# Fitting a nanobody to a viral reverse transcriptase-like protein

This site posed a mixed chemical problem. Its helices offered hydrophobic side chains interspersed with polar and basic ones, while the adjoining strands presented backbone hydrogen-bonding groups and acidic residues. A binder had to cover the greasy parts without burying polar groups that lacked partners.

The target was a putative reverse transcriptase-like protein from a viral metagenome: MIIYVDSSLREACYVPSGQEPTITPYPEPVTVNVGEYKAVILALEWAENRQLEEVEFLTDSQLVINQVSGKWQCKKAHLLPYRDKVRDILLRVSFIPNYTWSLDWIERGRNLAGKVLE

The starting binder was a 123-residue nanobody: QVQLQESGGGLVQAGGSLRLSCAASGQTSNIFLDGWFRQAPGKEREFVALIFWDGNSTYYADSVQGRFTISRDNAETTVYLQMNSLKPEDTAVYYCAAGTRIGSPNADRYAYWGQGTQVTVSS

In silico complex, binder last:
Amino acid sequence: MIIYVDSSLREACYVPSGQEPTITPYPEPVTVNVGEYKAVILALEWAENRQLEEVEFLTDSQLVINQVSGKWQCKKAHLLPYRDKVRDILLRVSFIPNYTWSLDWIERGRNLAGKVLE
Amino acid sequence: QVQLQESGGGLVQAGGSLRLSCAASGQTSNIFLDGWFRQAPGKEREFVALIFWDGNSTYYADSVQGRFTISRDNAETTVYLQMNSLKPEDTAVYYCAAGTRIGSPNADRYAYWGQGTQVTVSS
């Protein structure tokens, strides 16, 4: 299953392929990067709660991808809990038999979740 | 292409220590994760330890937690596995691996693998 992920300053969106979008408003506006992290976390938790075994999560946030992988230093302290949460979920799932999850980058023009939020 | 080469395996007495090294060469810029796996005779290959590119985020299998330490030297593109308090149950071929995707270290990864190094722990 492919799950597209994006955020605005006011709401998160994830779109499982062939399914209706889920839109989750934030209680207060967030920064761009906090939004990108929150939307990824919501999608990961949704898939974990449904016990989905084969999932590819797609975000157009290079910051999320590169900070989670460690290619970029996460210098802003307020982002560290989000990065660590993403890492924790992905690692926890990796120990469940037959689970194969990935978090990958997609260009903005191809991100179906971005089109929903426009 | 990435090439991985393990070294440091051998025979050690129970309670002893070994340090494994994994040198990576080639196009390493696409690697996000480095890990160690092992395979004992008659068993499936199992996860041992993993480290993110930043060198600060690590994760271990329960069977090795507190005894093994994974570390990384980005300047030398080398990943290490320090194995302390070794037990006969740790006897296996140890493989280093590099992942090009952020995700499960198990099946469906696009990963590069070393040839393996034998670790034998005698009682």
């Amino acid at each position: 299953m492919i799950i597209y992920v994006d955020s605005s300053l006011r709401e998160a969106c994830y779109v499982p392929s062939g399914q209706e979008p889920t839109i989750t408003p934030y209680p207060e506006p967030v920064t761009v990067n906090v939004g990108e992290y929150k939307a990824v976390i919501l999608a990961l938790e949704w898939a974990e709660n449904r016990q989905l075994e084969e999932v590819e999560f797609l975000t157009d946030s290079q910051l999320v991808i590169n900070q989670v992988s460690g290619k970029w230093q996460c210098k802003k302290a307020h982002l560290l809990p989000y990065r660590d949460k993403v890492r924790d979920i992905l690692l926890r799932v990796s120990f469940i038999p037959n689970y194969t999850w990935s978090l990958d980058w997609i260009e903005r023009g191809r991100n179906l979740a971005g089109k929903v939020l426009e | 292409q990435v090439q991985l080469q393990e070294s440091g395996g051998g025979l050690v007495q129970a309670g002893g220590s070994l340090r494994l090294s994994c040198a990576a060469s080639g196009q390493t810029s696409n690697i996000f994760l480095d890990g160690w796996f092992r395979q004992a005779p008659g068993k499936e290959r199992e996860f041992v330890a993993l480290i993110f590119w930043d060198g600060n985020s690590t994760y271990y299998a329960d069977s090795v937690q507190g005894r093994f330490t994974i570390s990384r030297d980005n300047a030398e593109t080398t990943v290490y596995l320090q194995m302390n308090s070794l037990k006969p149950e740790d006897t296996a071929v140890y493989y280093c691996a590099a992942g090009t995707r952020i995700g499960s270290p198990n099946a469906d990864r696009y990963a590069y693998w070393g040839q393996g190094t034998q670790v034998t722990v005698s009682s």

Every complex was modelled and every binding outcome predicted from those models, so nothing here was measured. Numbering runs sequentially along each chain and follows no antibody scheme. Each round began from the working design, meaning the best one so far.

## Round 1: p.Tyr59His

The substitution p.Tyr59His replaced a CDR2 tyrosine that lay against the target's helical Leu91 and Phe95. Predicted affinity for the variant went down, and Tyr59 stayed. No reliable pose emerged, but a smaller, more polar ring would plausibly cover those hydrophobic residues less well.

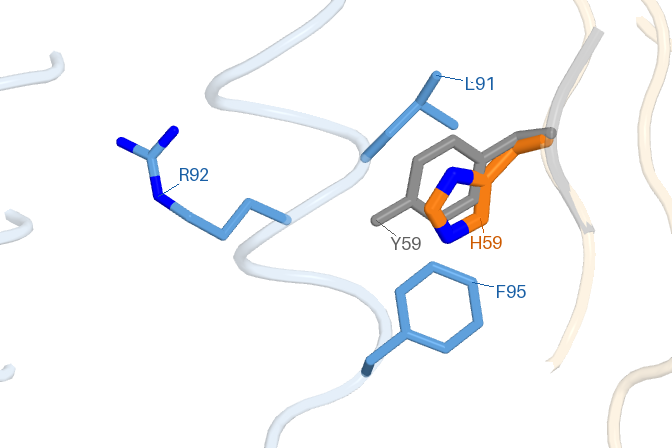
Close-up of p.Tyr59His laid onto the earlier pose, with the old side chain gray, the new one orange, and target Leu91, Arg92 and Phe95 blue. These views use one predicted model apiece and draw its polar contacts as dashes; the text goes by what most predictions agree on, which may be fewer bonds.

## Round 2: p.Phe52Leu

One change was made to CDR2: p.Phe52Leu, at a ring touching target Val68, Ser69, Arg87 and Leu91. The predicted outcome for binding was a decline, so Phe52 was retained. The variant could not be placed with confidence. Leucine preserved hydrophobicity, which suggested that the ring's size or flat shape mattered too.

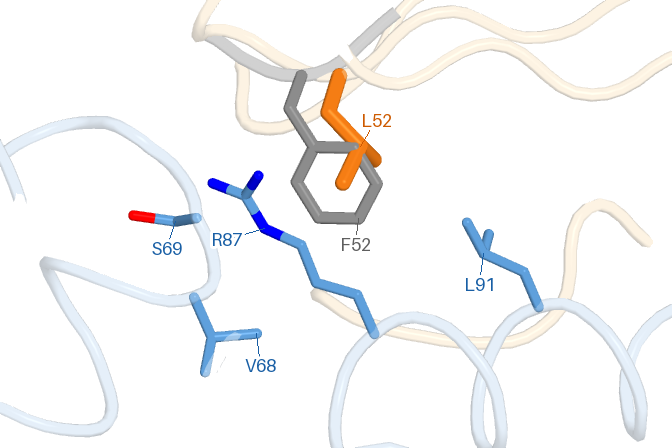
The p.Phe52Leu substitution beside target Val68, Ser69, Arg87 and Leu91.

## Round 3: p.Ile31Val

In CDR1, p.Ile31Val shortened a residue whose backbone hydrogen-bonded to Lys71 in a target loop. Against the target, the variant was predicted to perform on par with the working design, and it was not adopted. Val31 made no persistent contact, so neither that bond nor the extra carbon seemed decisive here.

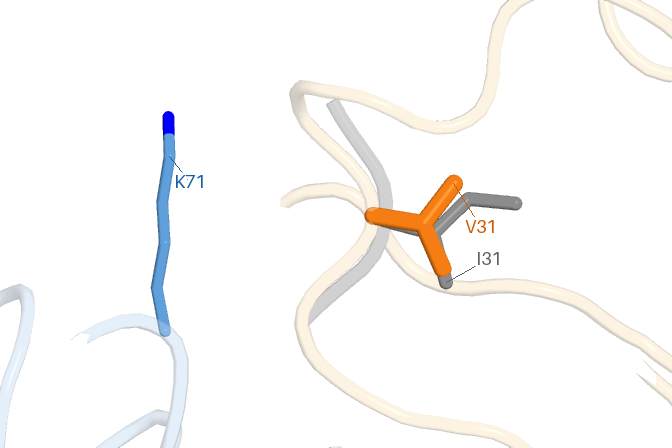
The p.Ile31Val substitution with target Lys71.

## Round 4: p.Phe32Gln, p.Phe52Tyr and p.Ser104Glu

This round combined p.Phe32Gln in CDR1, p.Phe52Tyr in CDR2 and p.Ser104Glu in CDR3. Phe32 had touched target Ile65, Ser69 and Lys71, and Phe52 the helical patch from round 2. Ser104 had rested against target Ser94 and hydrogen-bonded to the backbones of Tyr99 and Trp101.

The variant was predicted to bind worse and was dropped. It gave no dependable pose. Lost aromatic packing or a carboxylate crowded against the target's backbone could have contributed, but no substitution could be singled out.

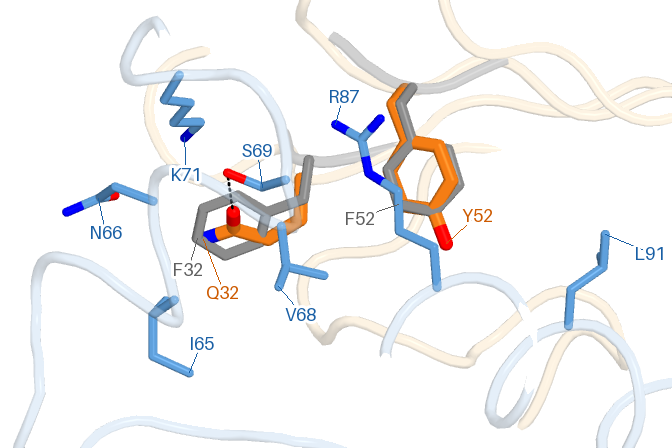
The p.Phe52Tyr and p.Phe32Gln substitutions among target Ile65, Val68, Ser69, Lys71, Arg87 and Leu91.

## Round 5: p.Phe32Tyr, p.Leu50Val and p.Asp54Ser

Under evaluation were p.Phe32Tyr in CDR1, with p.Leu50Val and p.Asp54Ser in CDR2. Phe32 had contacted target Ile65, Ser69 and Lys71, and Leu50 had met target Leu91. Asp54 had touched target Gly70 and formed salt bridges with Arg83 and Arg87. The result was a far tighter predicted binder, which became the working design.

The pose shifted. Tyr32 lay against target Ser69 and Lys71, Val50 had no steady partner, and Ser54 only grazed target Ser69 and Gly70. Binder Trp53 gained packing against Val68, Ser69 and Arg87, while binder Phe52 left Val68 and Ser69, and framework Phe47 left target Phe95. Better seating of the tryptophan may have outweighed the lost salt bridges, though this round could not apportion credit.

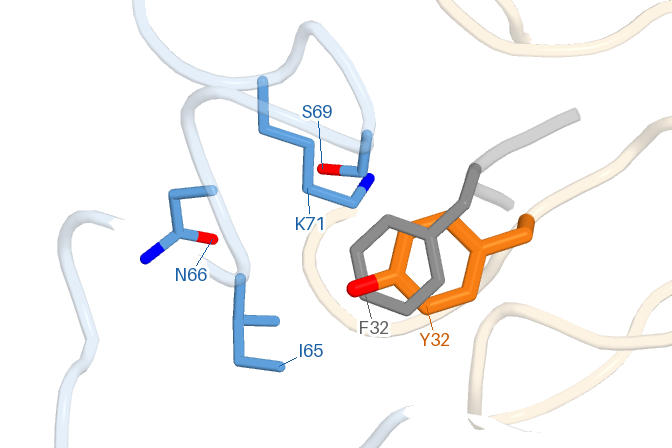
The p.Phe32Tyr substitution near target Ile65, Asn66, Ser69 and Lys71.

## Round 6: p.Tyr32Phe

The reversion p.Tyr32Phe removed the hydroxyl from the CDR1 ring beside target Ser69 and Lys71. Predicted affinity went down, so Tyr32 stayed. Phenylalanine touched the same residues, although binder Asn106 lost contact with target Thr100. The hydroxyl evidently helped in this background, but the local contacts did not explain how.

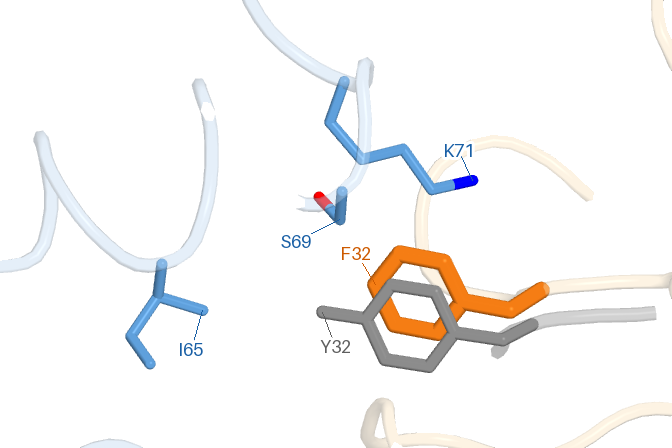
The p.Tyr32Phe substitution with target Ile65, Ser69 and Lys71.

## Round 7: p.Arg101Leu

A change was made to CDR3: p.Arg101Leu. The arginine had formed a salt bridge with Glu56 and lain against Ser102 and Asp104, all on target strands. The predicted outcome was a steep decline, and the variant was discarded. Leu101 found no lasting contact and the binder adopted a different pose, suggesting that arginine had anchored it to this acidic patch.

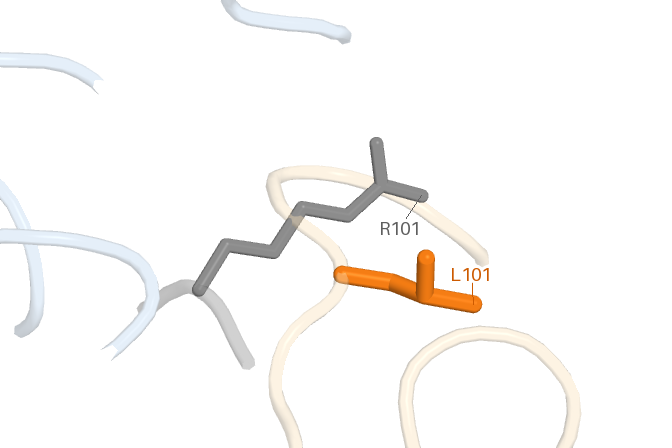
The p.Arg101Leu substitution, with the old binder laid onto the new pose.

## Round 8: p.Asn56Asp

In CDR2, p.Asn56Asp put a negative charge on a residue that only brushed target Arg87. The variant's computed performance matched that of the working design, which remained unchanged. Asp56 formed no stable contact, so a nearby opposite charge was apparently not enough to create a useful salt bridge.

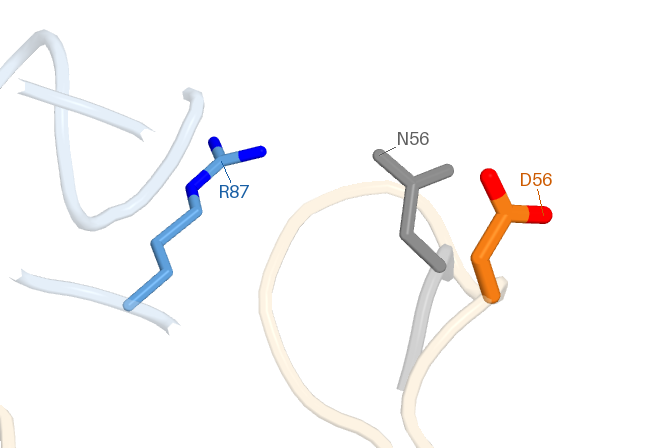
The p.Asn56Asp substitution with target Arg87.

## Round 9: p.Asn56Tyr, p.Arg101Trp and p.Asn106Trp

Here p.Asn56Tyr in CDR2 accompanied p.Arg101Trp and p.Asn106Trp in CDR3. Asn56 had skimmed target Arg87, Arg101 had paired with target Glu56, and Asn106 had touched target Thr100. The variant was predicted to bind far worse and was set aside. No trustworthy pose was found. Losing the salt bridge was a plausible cause, but the other bulky rings could also have interfered.

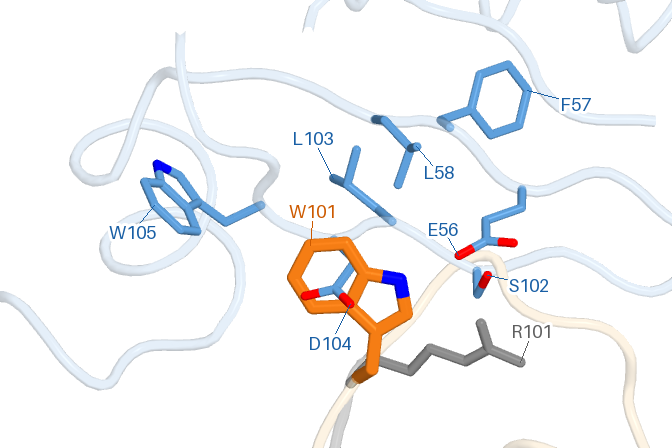
The p.Arg101Trp substitution laid onto the earlier pose, near target Glu56, Ser102, Leu103 and Asp104.

## Round 10: p.Arg101Phe

Next to be evaluated was p.Arg101Phe alone, at the CDR3 position facing target Glu56, Ser102 and Asp104. The result was a far looser predicted binder, and Arg101 stayed. No convincing pose was obtained. Together with the leucine result, this suggested that hydrophobic bulk could not replace a long, positively charged side chain here.

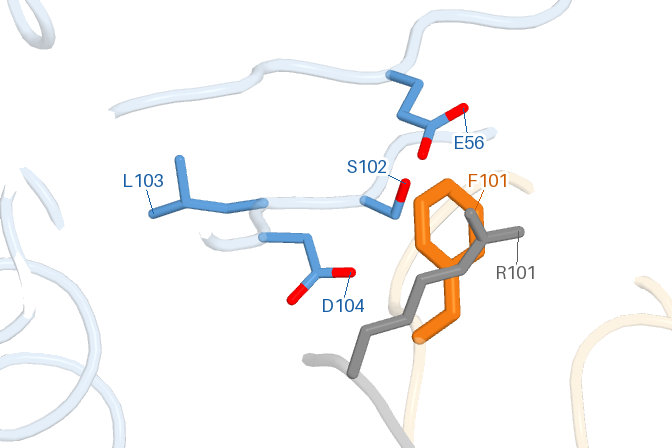
The p.Arg101Phe substitution laid onto the earlier pose, with target Glu56, Ser102, Leu103 and Asp104.

## Round 11: p.Asn56Ile, p.Ser104Arg and p.Pro105Ser

This variant carried p.Asn56Ile in CDR2 with p.Ser104Arg and p.Pro105Ser in CDR3. Asn56 and Pro105 had lightly touched target Arg87 and Ser94, respectively. Ser104 had sat against target Thr100 and hydrogen-bonded with Trp101, including backbone to backbone.

Predicted affinity fell sharply, and none of the substitutions was kept. The pose was uncertain. Arginine may have been too large for serine's place beside the strand, and losing proline may have loosened the loop, but the effects were inseparable.

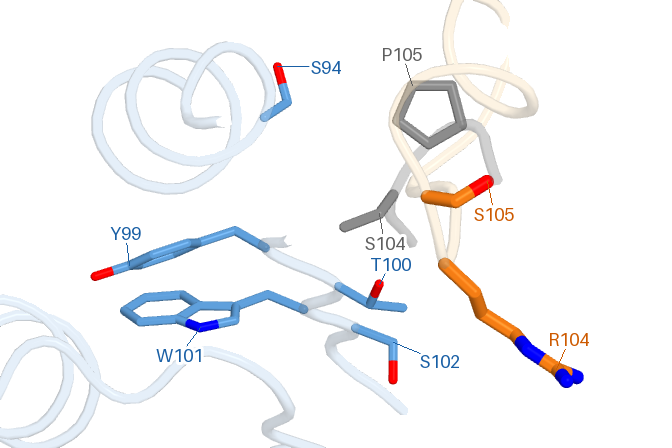
The p.Ser104Arg and p.Pro105Ser substitutions beside target Ser94, Tyr99, Thr100, Trp101 and Ser102.

## Round 12: p.Ser29Gln

One change was made to CDR1: p.Ser29Gln, where the backbone hydrogen-bonded to target Lys71. The predicted outcome was essentially no change, and Ser29 remained. Gln29 preserved the bond, as might be expected of a contact that did not use the binder's side chain.

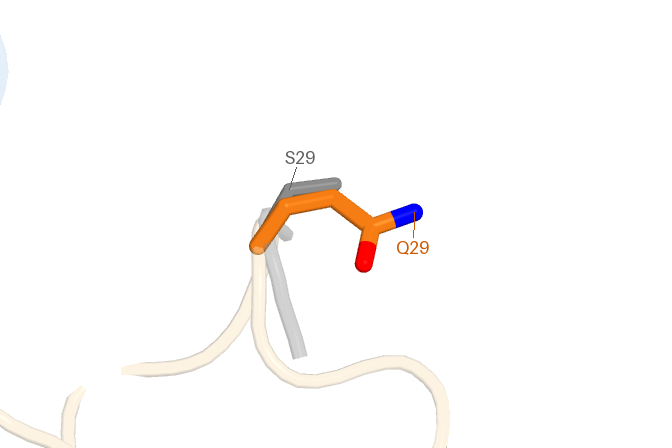
Close-up of p.Ser29Gln in the binder.

## Round 13: p.Phe52Tyr, p.Ser54Asp and p.Ile102Leu

The CDR2 substitutions p.Phe52Tyr and p.Ser54Asp came with p.Ile102Leu in CDR3. Phe52 had contacted target Leu91, and Ser54 had grazed target Ser69 and Gly70. Ile102 had touched target Ser69 and Leu103, pairing with the latter's backbone. The variant was predicted to perform far worse than the working design and was rejected.

In a shifted pose, Tyr52 met target Val68, Arg87 and Leu91, and Asp54 touched target Gly70 and formed a salt bridge with Arg87. Leu102 kept the backbone pairing and contacted target Ile65, Val68 and Ser69. Binder Trp53 gained Lys71 but lost its packing against Val68, Ser69 and Arg87, while binder Phe47 and Pro105 regained Phe95 and Ser94. This resembled the starting arrangement, hinting that the tryptophan's seating mattered more than the recovered contacts.

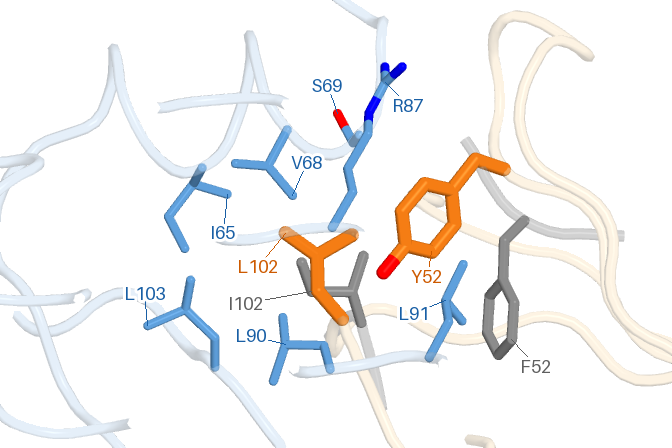
The p.Ile102Leu and p.Phe52Tyr substitutions among target Ile65, Val68, Ser69, Arg87, Leu91 and Leu103.

## Round 14: p.Ile102Leu

This time p.Ile102Leu stood alone, at the CDR3 residue touching target Ser69 and Leu103. The variant was predicted to bind better and became the working design. Leu102 kept those contacts and the backbone bond, and also reached target Trp101. Moving the side-chain branch outward probably improved the fit against that ring. The previous round's loss therefore seemed to stem from one or both CDR2 substitutions, or their combination with leucine.

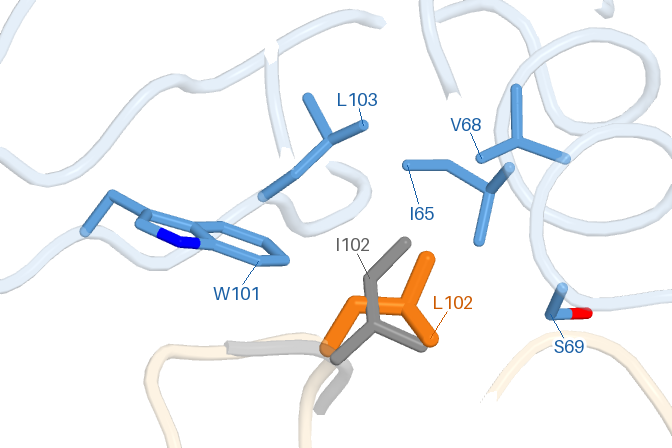
The p.Ile102Leu substitution with target Ile65, Val68, Ser69, Trp101 and Leu103.

## Round 15: p.Trp53Arg

The substitution evaluated was p.Trp53Arg, at the CDR2 ring spanning target Val68, Ser69, Arg87, Leu90 and Leu91. The result was a much looser predicted binder, so Trp53 stayed.

Arg53 held no steady contact, and the pose moved. Binder Phe37 and Val50 picked up target Phe95, and binder Phe52 reached Arg87. Meanwhile, binder Ile31, Ser57 and Tyr59 lost target Lys71, Leu91 and Phe95, respectively. A flexible cation was probably a poor match for a largely hydrophobic patch bordered by another arginine.

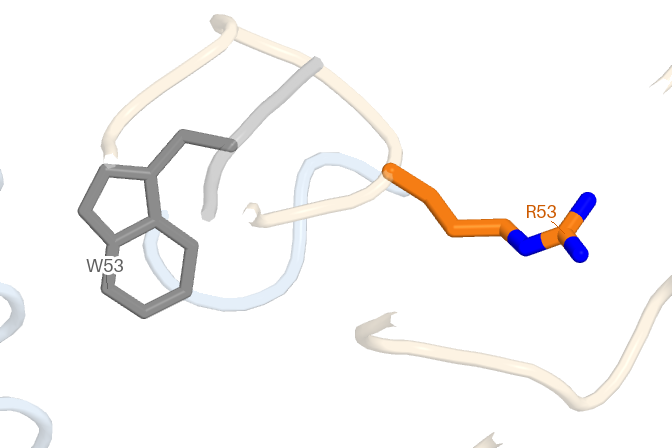
The p.Trp53Arg substitution, with the old binder laid onto the new pose.

## What the predictions favored

The best design came from round 14 and carried p.Phe32Tyr, p.Leu50Val, p.Asp54Ser and p.Ile102Leu. It had a confidently modelled interface and far better predicted binding than the start.

Its sequence was: QVQLQESGGGLVQAGGSLRLSCAASGQTSNIYLDGWFRQAPGKEREFVAVIFWSGNSTYYADSVQGRFTISRDNAETTVYLQMNSLKPEDTAVYYCAAGTRLGSPNADRYAYWGQGTQVTVSS

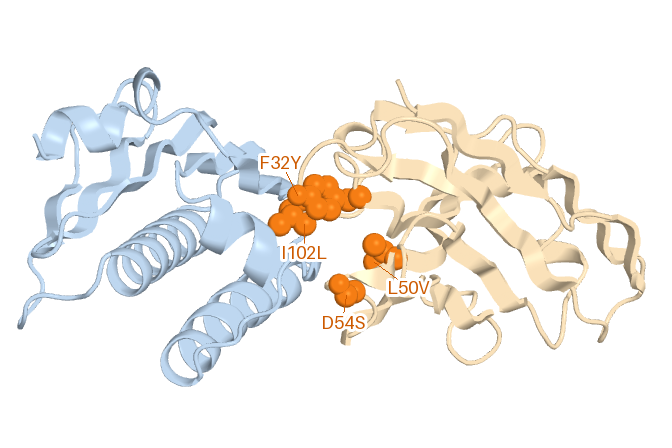
The whole final complex, with the target pale blue, the binder pale orange and the side chains that differ from the start as orange spheres.

Over the target's helices, the predictions favored aromatic binder residues: Trp53 across the patch around Val68 and Leu90, Phe52 on Leu91, and Tyr59 on Phe95. Beside target Ser69 and Lys71, they preferred tyrosine to phenylalanine at binder position 32.

Along the strands, they favored Arg101 paired with target Glu56, and Leu102 against target Trp101 with its backbone bonded to Leu103. A small, polar Ser104 also appeared to suit the strand, although it was only ever replaced alongside other residues. The single substitutions at binder positions 29, 31 and 56 made little predicted difference.

The predictions argued against hydrophobic replacements for binder Arg101, arginine in place of Trp53, and smaller side chains at positions 52 and 59. They also disfavored a combination that gained a salt bridge while drawing Trp53 off its helical patch.